The site on this target is a difficult mix of chemistry. Asp27 and Asp35 carry negative charge, and Arg38 sits close by with a positive one. Gln29 offers polar groups, Gly30 and Gly70 have no side chain to grip, and Met31, Val39 and Pro67 are greasy. A binder has to satisfy the charges and still find enough surface to pack against.

The target is an HTH cro/C1-type domain-containing protein from Sphingomonas; domains of this family typically bind DNA. The structures and outcomes described here are all computed predictions, and none has been measured in an experiment.

Target sequence: MANGQIVYIRRVANDDSAPNRIQELLDAQGMSQADLARVANVSFSALNKVIKGTRGLDQEWMRRLAPHLGVTPAELLPVEDNPLSLSKDEKALLARYRAADRGTKAQLARVTEALTGDTGKTDPKIQAA

The binder is an antibody Fv, a VH paired with a VL. Residues are numbered sequentially along each chain, not by an antibody scheme.

Starting antibody: VH: EVQLQQSGAELVKPGASVKLSCTASGFDLFYDYLHWVKQRPEQGLEWIGRIFLQLGDTKYDPKFQGKATITADTSSNTAYLQLSSLTSEDTAVYYCARTFTPSYWGQGTTLTVSS VL: DIVLTQSQKFMSTSVGDRVSVTCKASQNIGKRLAWYQQKPGQSPKALIYSASKRFSGVPDRFTGSGSGTDFTLTISNVQSEDLAEYFCQQTKGILYTFGGGTKLEIK

Predicted structure:
Amino acid sequence: MANGQIVYIRRVANDDSAPNRIQELLDAQGMSQADLARVANVSFSALNKVIKGTRGLDQEWMRRLAPHLGVTPAELLPVEDNPLSLSKDEKALLARYRAADRGTKAQLARVTEALTGDTGKTDPKIQAA
Amino acid sequence: EVQLQQSGAELVKPGASVKLSCTASGFDLFYDYLHWVKQRPEQGLEWIGRIFLQLGDTKYDPKFQGKATITADTSSNTAYLQLSSLTSEDTAVYYCARTFTPSYWGQGTTLTVSS
Amino acid sequence: DIVLTQSQKFMSTSVGDRVSVTCKASQNIGKRLAWYQQKPGQSPKALIYSASKRFSGVPDRFTGSGSGTDFTLTISNVQSEDLAEYFCQQTKGILYTFGGGTKLEIK
Repeated sequence: MANGQIVYIRRVANDDSAPNRIQELLDAQGMSQADLARVANVSFSALNKVIKGTRGLDQEWMRRLAPHLGVTPAELLPVEDNPLSLSKDEKALLARYRAADRGTKAQLARVTEALTGDTGKTDPKIQAA
Repeated sequence: EVQLQQSGAELVKPGASVKLSCTASGFDLFYDYLHWVKQRPEQGLEWIGRIFLQLGDTKYDPKFQGKATITADTSSNTAYLQLSSLTSEDTAVYYCARTFTPSYWGQGTTLTVSS
Repeated sequence: DIVLTQSQKFMSTSVGDRVSVTCKASQNIGKRLAWYQQKPGQSPKALIYSASKRFSGVPDRFTGSGSGTDFTLTISNVQSEDLAEYFCQQTKGILYTFGGGTKLEIK
């Protein structure tokens, strides 16, 4: 029973998918659920239910928890439910692209097209470089 | 891949100040804990403090209040440790480390305070 | 101001043995304790968080146990590369503290 403000998600016995990424991110931080409850100033009991999916992970929960886990609110969602989810390699590549000047960006675009294009031919200049 | 690259060794005179750096790659420093830890020869690890930019949170062990200043610059993804009024007691290796329980450590910076 | 005491400063063991490093907290810290390994000339490496949980990539011969005030890091089937200093560290307080360290020597 939710009106878009609180989403109650129950773990289904025949589905072993995690309802969110909170426990995964805790493990990466070396942080217990009790630690997160303390630093985010939330009830341990309420947090445990959100992590398990028996209490909804709403916008307010996401905004409160995400900073302490080193992620954006959207990144608390399972990868398949986050349309902007990027792999580690994709994040690194994007960061390098964003840091590059306009000329280098243009070169990266050209090399990317040449290497991934559907022509099946290899440009000698790209291979030599 | 997560890396913390620290600045090179420093040799400084007593009474001076020094600013050590720790540059992050593979993650955005804005969104995570960054700690500074001191280690003198044959002495254990001493936690100096931490910074967490998104929360505007900077904390220090009382022993380092007035001695240490932790700052960070998101444009360069770099954290800094400034140590003032240097004495021989400040001669040590200084580490930066990432995450709530510090689990990604820089290589350390050796600071020598000598006349 | 939480003080962590590692009563054994030095310990000696042999390859294949089981050894236990202890850490005592000055107050109840629940399970908010981490263990670190520092090999000579290297940065500390995190082994255990929340008293008993291993970080990714840490061999399962490293086992943490305890809660409250008394904590133990157990190394089973000790290997020659386990020659290091071991530190405990608490995460209960806003201010973190480390134990004094225990140097493990391999005979």

In the starting model, VH Phe100 in CDR-H3 lies on target Gln29, Met31 and Asp35, while its backbone hydrogen-bonds with Gln29. VH Phe52 and Leu55 cover Pro67 and His68. On the other side, VL Arg32 pairs with Asp35, and VL Tyr49 reaches Asp27 and Gly30. Each design below changes the incumbent, meaning the best design so far, and replaces it only if it scores higher.

### Design 1: VL S50T and G93I

This design changes VL S50T in CDR-L2 and VL G93I in CDR-L3. The predicted effect is neutral, and the starting antibody remains the incumbent. Ser50 only grazes target Ser32; Thr50 grazes Met31 as well. Neither Gly93 nor Ile93 holds a steady contact. The modelled pose shifts, but with so little touching at either position, a flat result is unsurprising.

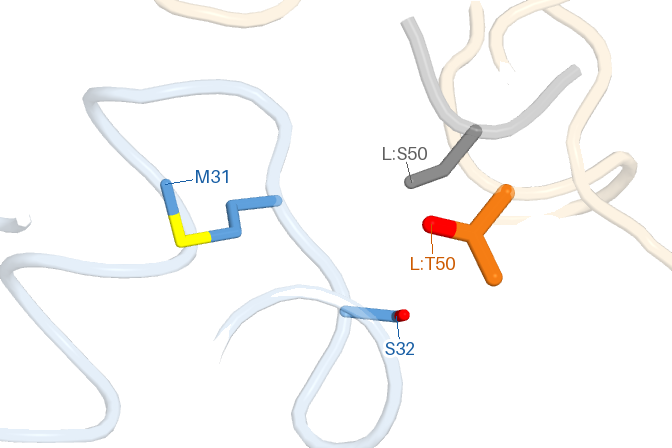
VL S50T, with the old side chain in gray, the new one in orange and target residues Met31 and Ser32 in blue. The close-ups each come from a single predicted structure, whose polar contacts are dashed; the discussion ignores those that don't recur across predictions.

### Design 2: VL R32K

Here VL R32K swaps one positive side chain for another in CDR-L1. The two score about level, so the incumbent stays. Arg32 forms a salt bridge with target Asp35 but also sits near target Arg38, a like charge. Lys32 reproduces both the attraction and the drawback, probably because the charge is unchanged.

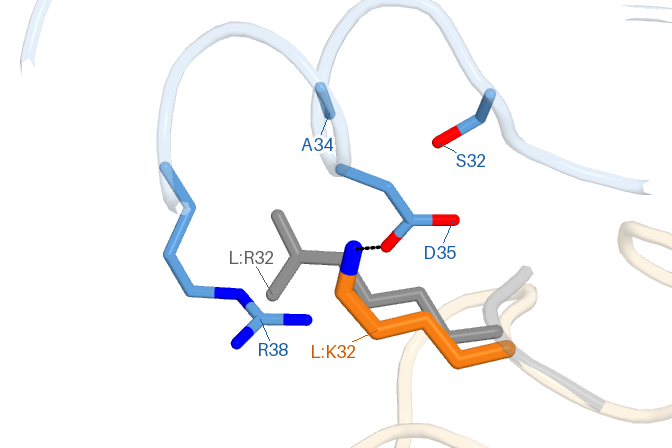
VL R32K beside target residues Asp35 and Arg38.

### Design 3: VL Y49D

The mutation is VL Y49D, at a framework position that touches the target. It scores below the incumbent and is dropped. Tyr49 hydrogen-bonds to target Asp27 and rests against Asp27 and Gly30. With Asp49 the model finds no pose it trusts, so the new contacts are unknown. A likely problem is a second negative charge arriving near Asp27, along with the loss of an aromatic ring.

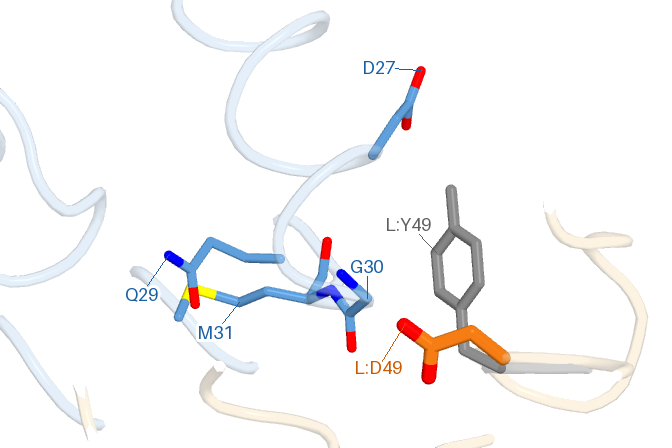
VL Y49D laid onto the earlier design's pose, near target residues Asp27 and Gly30.

### Design 4: VH F100W and VL Y49G

Two mutations come together: VH F100W in CDR-H3 and VL Y49G in the framework. The calculation favors neither side, and the incumbent holds. Trp100 keeps the contacts of Phe100 and adds packing on target Val39 and a hydrogen bond to Asp35. Gly49 gives up Tyr49's contacts, though VL Lys53 now forms a salt bridge with Asp27. The larger aromatic may be offsetting the lost tyrosine, but the pair can't show this.

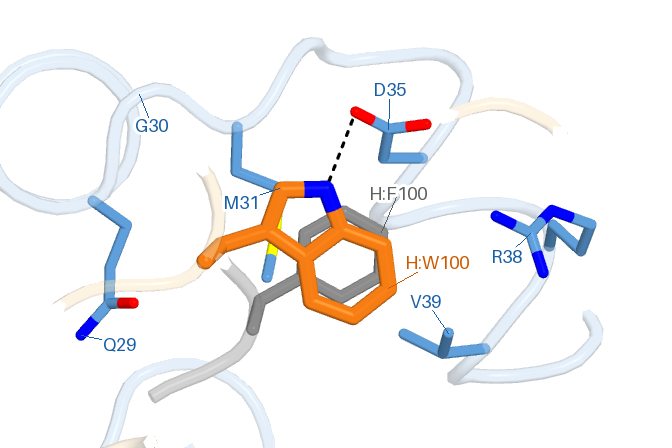
VH F100W among target residues Gln29, Met31, Asp35 and Val39.

### Design 5: VH T99V and VL Y49F

This design combines VH T99V in CDR-H3 with VL Y49F. It is inferior to the incumbent by the score and goes no further. Thr99 packs on target Gln29, and Tyr49 hydrogen-bonds to Asp27. Both mutations remove a hydroxyl, and Phe49 can't make that hydrogen bond with its side chain. That may matter, but the model gives no dependable pose, and the two changes can't be separated.

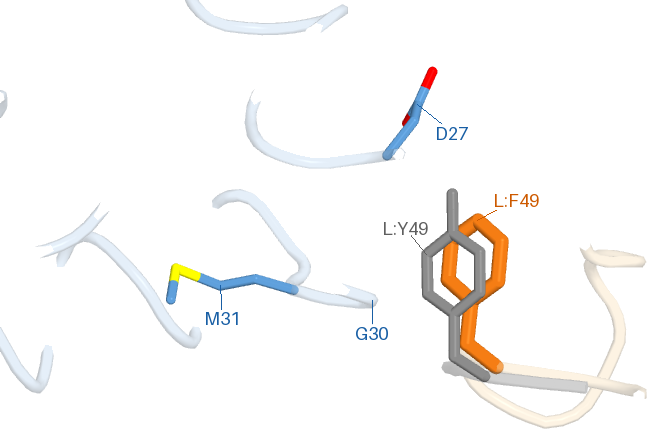
VL Y49F laid onto the earlier design's pose, near target residues Asp27, Gly30 and Met31.

### Design 6: VH S103R and VL R32H

The mutations are VH S103R in CDR-H3 and VL R32H in CDR-L1. Together they are favored by the calculation, and this design becomes the incumbent. His32 trades the salt bridge with target Asp35 for a hydrogen bond, and the clash of like charges with Arg38 no longer appears. Arg103 lightly touches Asp27 and Ala28, where Ser103 touched only Ala28. Easing the repulsion near Arg38 could help, as could a positive charge near Asp27; the pair leaves the credit open.

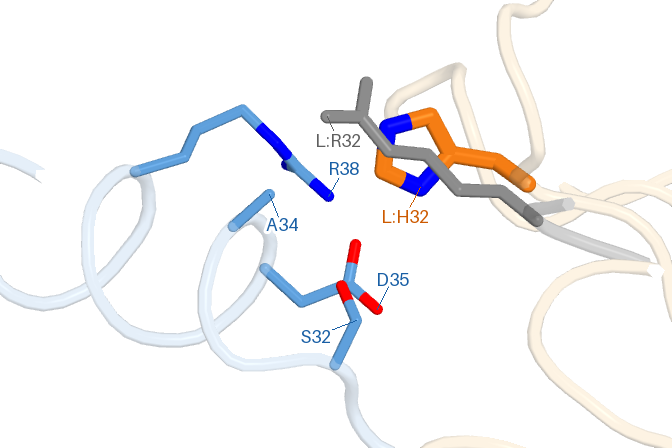
VL R32H beside target residues Asp35 and Arg38.

### Design 7: VH Y31K and D32Q

Two neighbors in CDR-H1 change, VH Y31K and VH D32Q. The predicted effect is positive, and the design takes over as incumbent. The contacts barely move: Lys31 still lies on target Gly70, as Tyr31 did, and Gln32 keeps the hydrogen bond to Gln29 that Asp32 made. Nearby, VH Leu55 gains contact with Pro67 while VH Gln54 loses it. One possible benefit is the removal of a negative charge from a binder facing two target aspartates, but the contacts don't settle it.

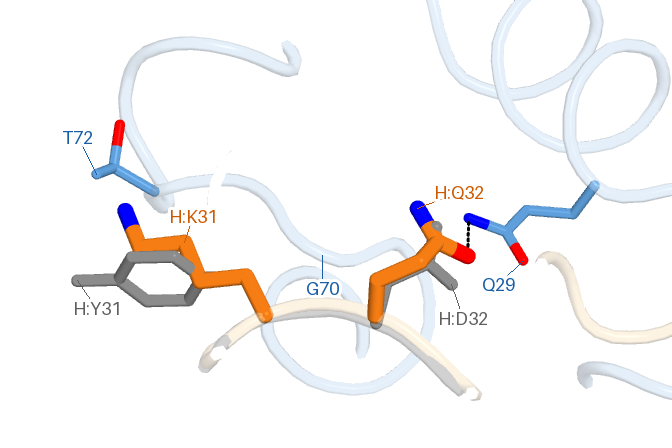
VH Y31K and D32Q near target residues Gln29 and Gly70.

### Design 8: VH K31T and VL Y49Q

This one pairs VH K31T with VL Y49Q. It scores below the incumbent and is set aside. Thr31 still packs on target Gly70. Gln49's side chain hydrogen-bonds to the backbone of Asp27 and Met31, and VL Lys53 gains a salt bridge with Asp27. Against those gains, VH Gln32 loses its hydrogen bond to Gln29. The loss of a positive charge at 31 or of the aromatic ring at 49 might contribute, but the contact changes alone don't explain the drop.

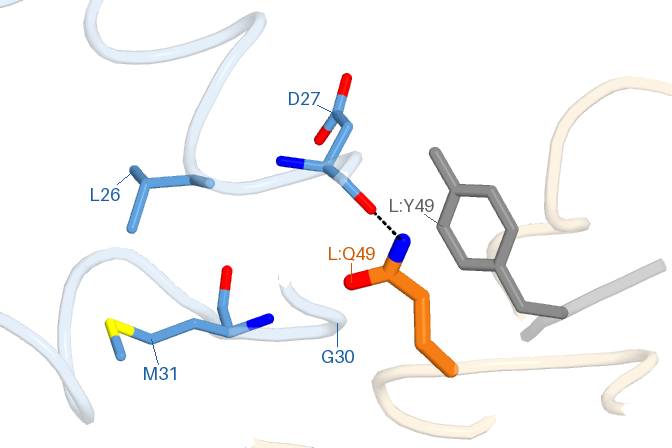
VL Y49Q near target residues Asp27, Gly30 and Met31.

### Design 9: VH L55W and T101Q

The changes are VH L55W in CDR-H2 and VH T101Q in CDR-H3. The design is strongly disfavored by the calculation, and the incumbent stays. Leu55 packs on target Pro67 and His68; Thr101 shares a backbone hydrogen bond with Gln29 and also bonds to the backbone of Gly30. No reliable pose emerges for the replacements. Both side chains are bulkier than the originals, so crowding is plausible, but which one does the harm is unknown.

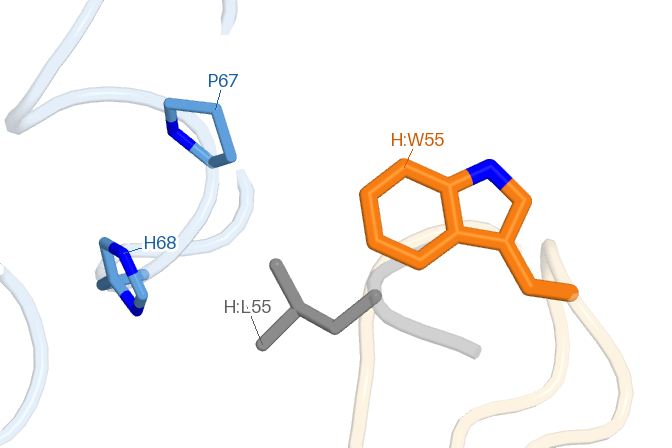
VH L55W laid onto the earlier design's pose, near target residues Pro67 and His68.

### Design 10: VH F52L

A single mutation, VH F52L, trims an aromatic side chain in CDR-H2. It is superior by the score and becomes the incumbent. Phe52 has only a slight contact with target Pro67 in the previous model, and Leu52 does little more, brushing Pro67 and His68. The larger changes are next door: VH Tyr33 now packs on and hydrogen-bonds to His68, and VH Gln32 bonds to the backbone of Gly70. The smaller side chain may make room for these contacts.

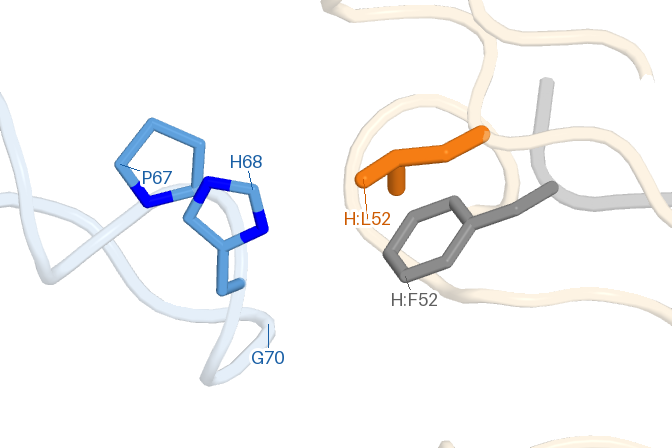
VH F52L near target residues Pro67, His68 and Gly70.

### Design 11: VH L52N and F100R

Here VH L52N and VH F100R both put polar side chains where greasy ones were. The pair scores far below the incumbent, which is kept. Arg100 still packs on target Met31 and keeps a backbone hydrogen bond to Gln29, but contact with Asp35 and Val39 is gone and a like charge now faces Arg38. Asn52 just touches Pro67, the pose shifts, and VH Tyr33 loses His68. Repulsion from Arg38 and the lost aromatic ring are likely contributors, though L52N may share the blame.

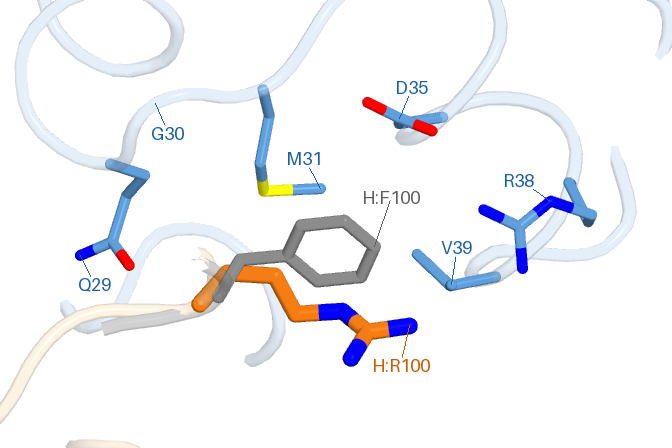
VH F100R among target residues Gln29, Met31, Asp35 and Arg38.

### Design 12: VL I94D

The mutation is VL I94D, in CDR-L3. The predicted effect is positive, and the design becomes the incumbent. Ile94 has no steady contact with the target, whereas Asp94 forms a salt bridge with target Arg38. The backbone of VL Gly93 also gains a hydrogen bond to Arg38, while that of VL Thr91 loses one. Pairing a negative side chain with a positive one is the simplest explanation.

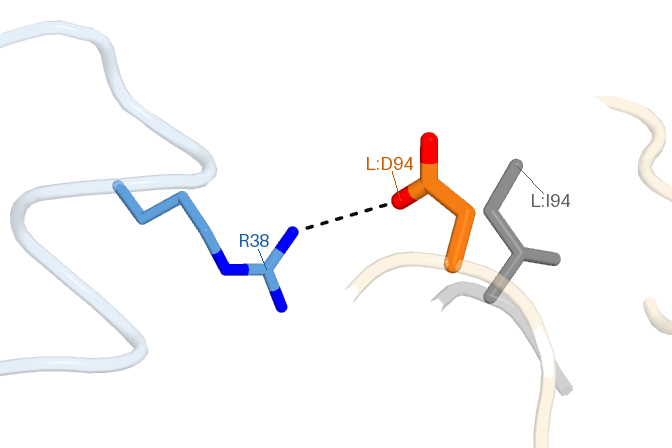
VL I94D beside target residue Arg38.

### Design 13: VH F100I and VL Y49P

This design joins VH F100I to VL Y49P. It ranks far below the incumbent and is discarded. Phe100 packs on target Gln29, Met31 and Asp35, and Tyr49 contacts Asp27 and Gly30. Neither replacement has a trustworthy modelled pose. Ile100 is greasy but not aromatic, and Pro49 can't supply tyrosine's hydroxyl; either loss could hurt.

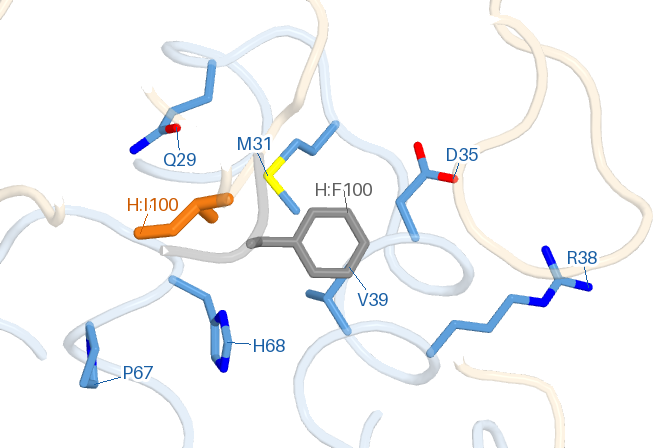
VH F100I near target residues Gln29, Met31 and Asp35.

### Design 14: VH F100N

Now VH F100N changes the center of CDR-H3 by itself. The score falls steeply, and the incumbent stands. With no second mutation to share the blame, the drop belongs to this position. Asn100 is smaller, polar and not aromatic, so it probably can't replace Phe100's packing on target Gln29, Met31 and Asp35. Its own pose is too uncertain to read.

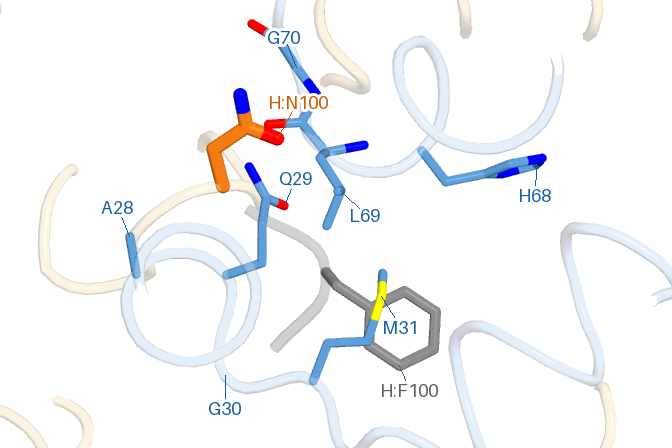
VH F100N laid onto the earlier design's pose, near target residues Gln29, Gly30 and Met31.

### Design 15: VH Q54E

In CDR-H2, VH Q54E adds a negative charge with almost no change in size. The calculation sees no real difference, so the incumbent remains. Gln54 and Glu54 both pack on target Pro67. Proline has no charge to answer the new one, which fits the flat result.

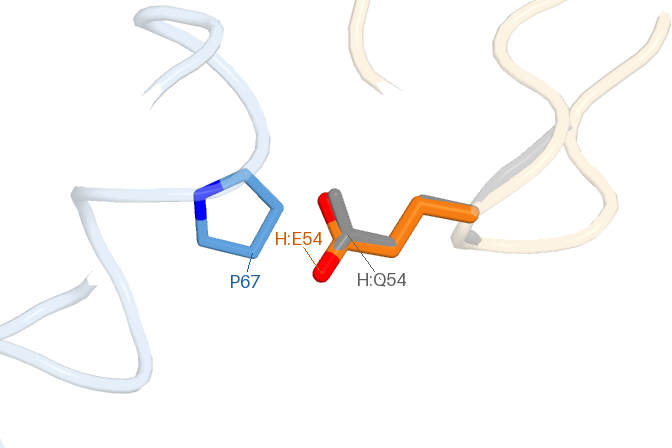
VH Q54E at target residue Pro67, with the old binder laid onto the new pose.

### Design 16: VH K31L

The last mutation, VH K31L, replaces a charged side chain with a greasy one in CDR-H1. It scores on a par with the incumbent and isn't adopted. Lys31 packs on target Gly70 and Val71; Leu31 keeps only Gly70. The small loss of contact makes no clear difference, perhaps because either side chain can cover the glycine.

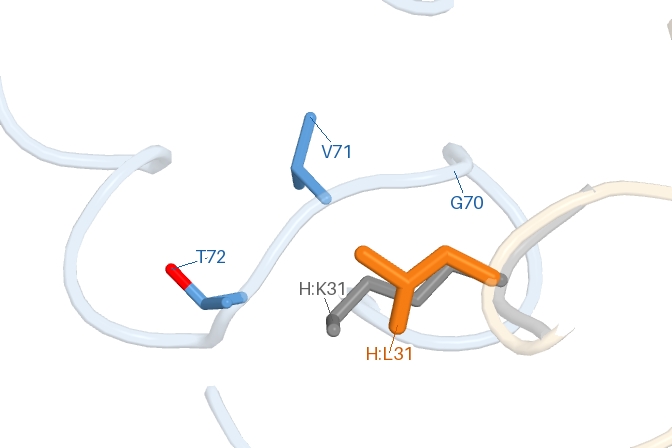
VH K31L near target residues Gly70 and Val71.

### The final design

The overall best is design 12, which carries VH Y31K, D32Q, F52L and S103R with VL R32H and I94D. It scores far above the starting antibody, and its interface is modelled with confidence.

Final antibody: VH: EVQLQQSGAELVKPGASVKLSCTASGFDLFKQYLHWVKQRPEQGLEWIGRILLQLGDTKYDPKFQGKATITADTSSNTAYLQLSSLTSEDTAVYYCARTFTPRYWGQGTTLTVSS VL: DIVLTQSQKFMSTSVGDRVSVTCKASQNIGKHLAWYQQKPGQSPKALIYSASKRFSGVPDRFTGSGSGTDFTLTISNVQSEDLAEYFCQQTKGDLYTFGGGTKLEIK

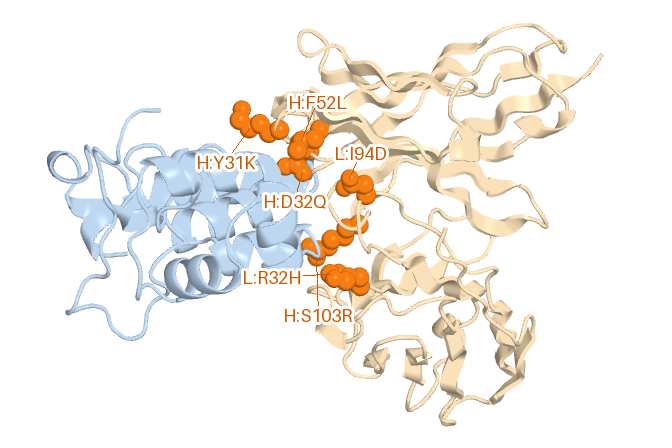
The whole final complex, with the target in pale blue, the binder in pale orange and the side chains that differ from the start as orange spheres.

### What this target wants from a binder

The predictions favor a large aromatic at VH 100, over target Gln29, Met31 and Asp35. Phe works, and Trp holds level even alongside Y49G. Asn fails badly alone, and Arg and Ile fail badly in pairs.

Around Pro67 and His68, a modest greasy side chain at VH 52 is preferred: Leu beats Phe, apparently by letting Tyr33 reach His68. Leu55 and Thr101 are best left alone, since changing them together is costly, though the culprit is unresolved. VH 54 accepts Gln or Glu.

At Arg38, the predictions favor a negative side chain at VL 94 and warn against adding positive charge close by. VL 32 should still engage Asp35; Lys matches Arg there, and His appears in a better-scoring pair.

Tyr is the safest choice at VL 49, beside Asp27. Asp is worse on its own, and Phe, Gln and Pro all appear in losing pairs. Gly is tolerated alongside F100W, so the tyrosine is helpful but perhaps not indispensable.

VH 31 is more forgiving over Gly70, where Lys and Leu score alike. Gln at VH 32 keeps the bond to Gln29 without a negative charge, but its benefit was only seen together with Y31K.

The broad lesson is to keep the aromatic center, match charges at the edges, and avoid bulk or charge where the target offers nothing to meet it.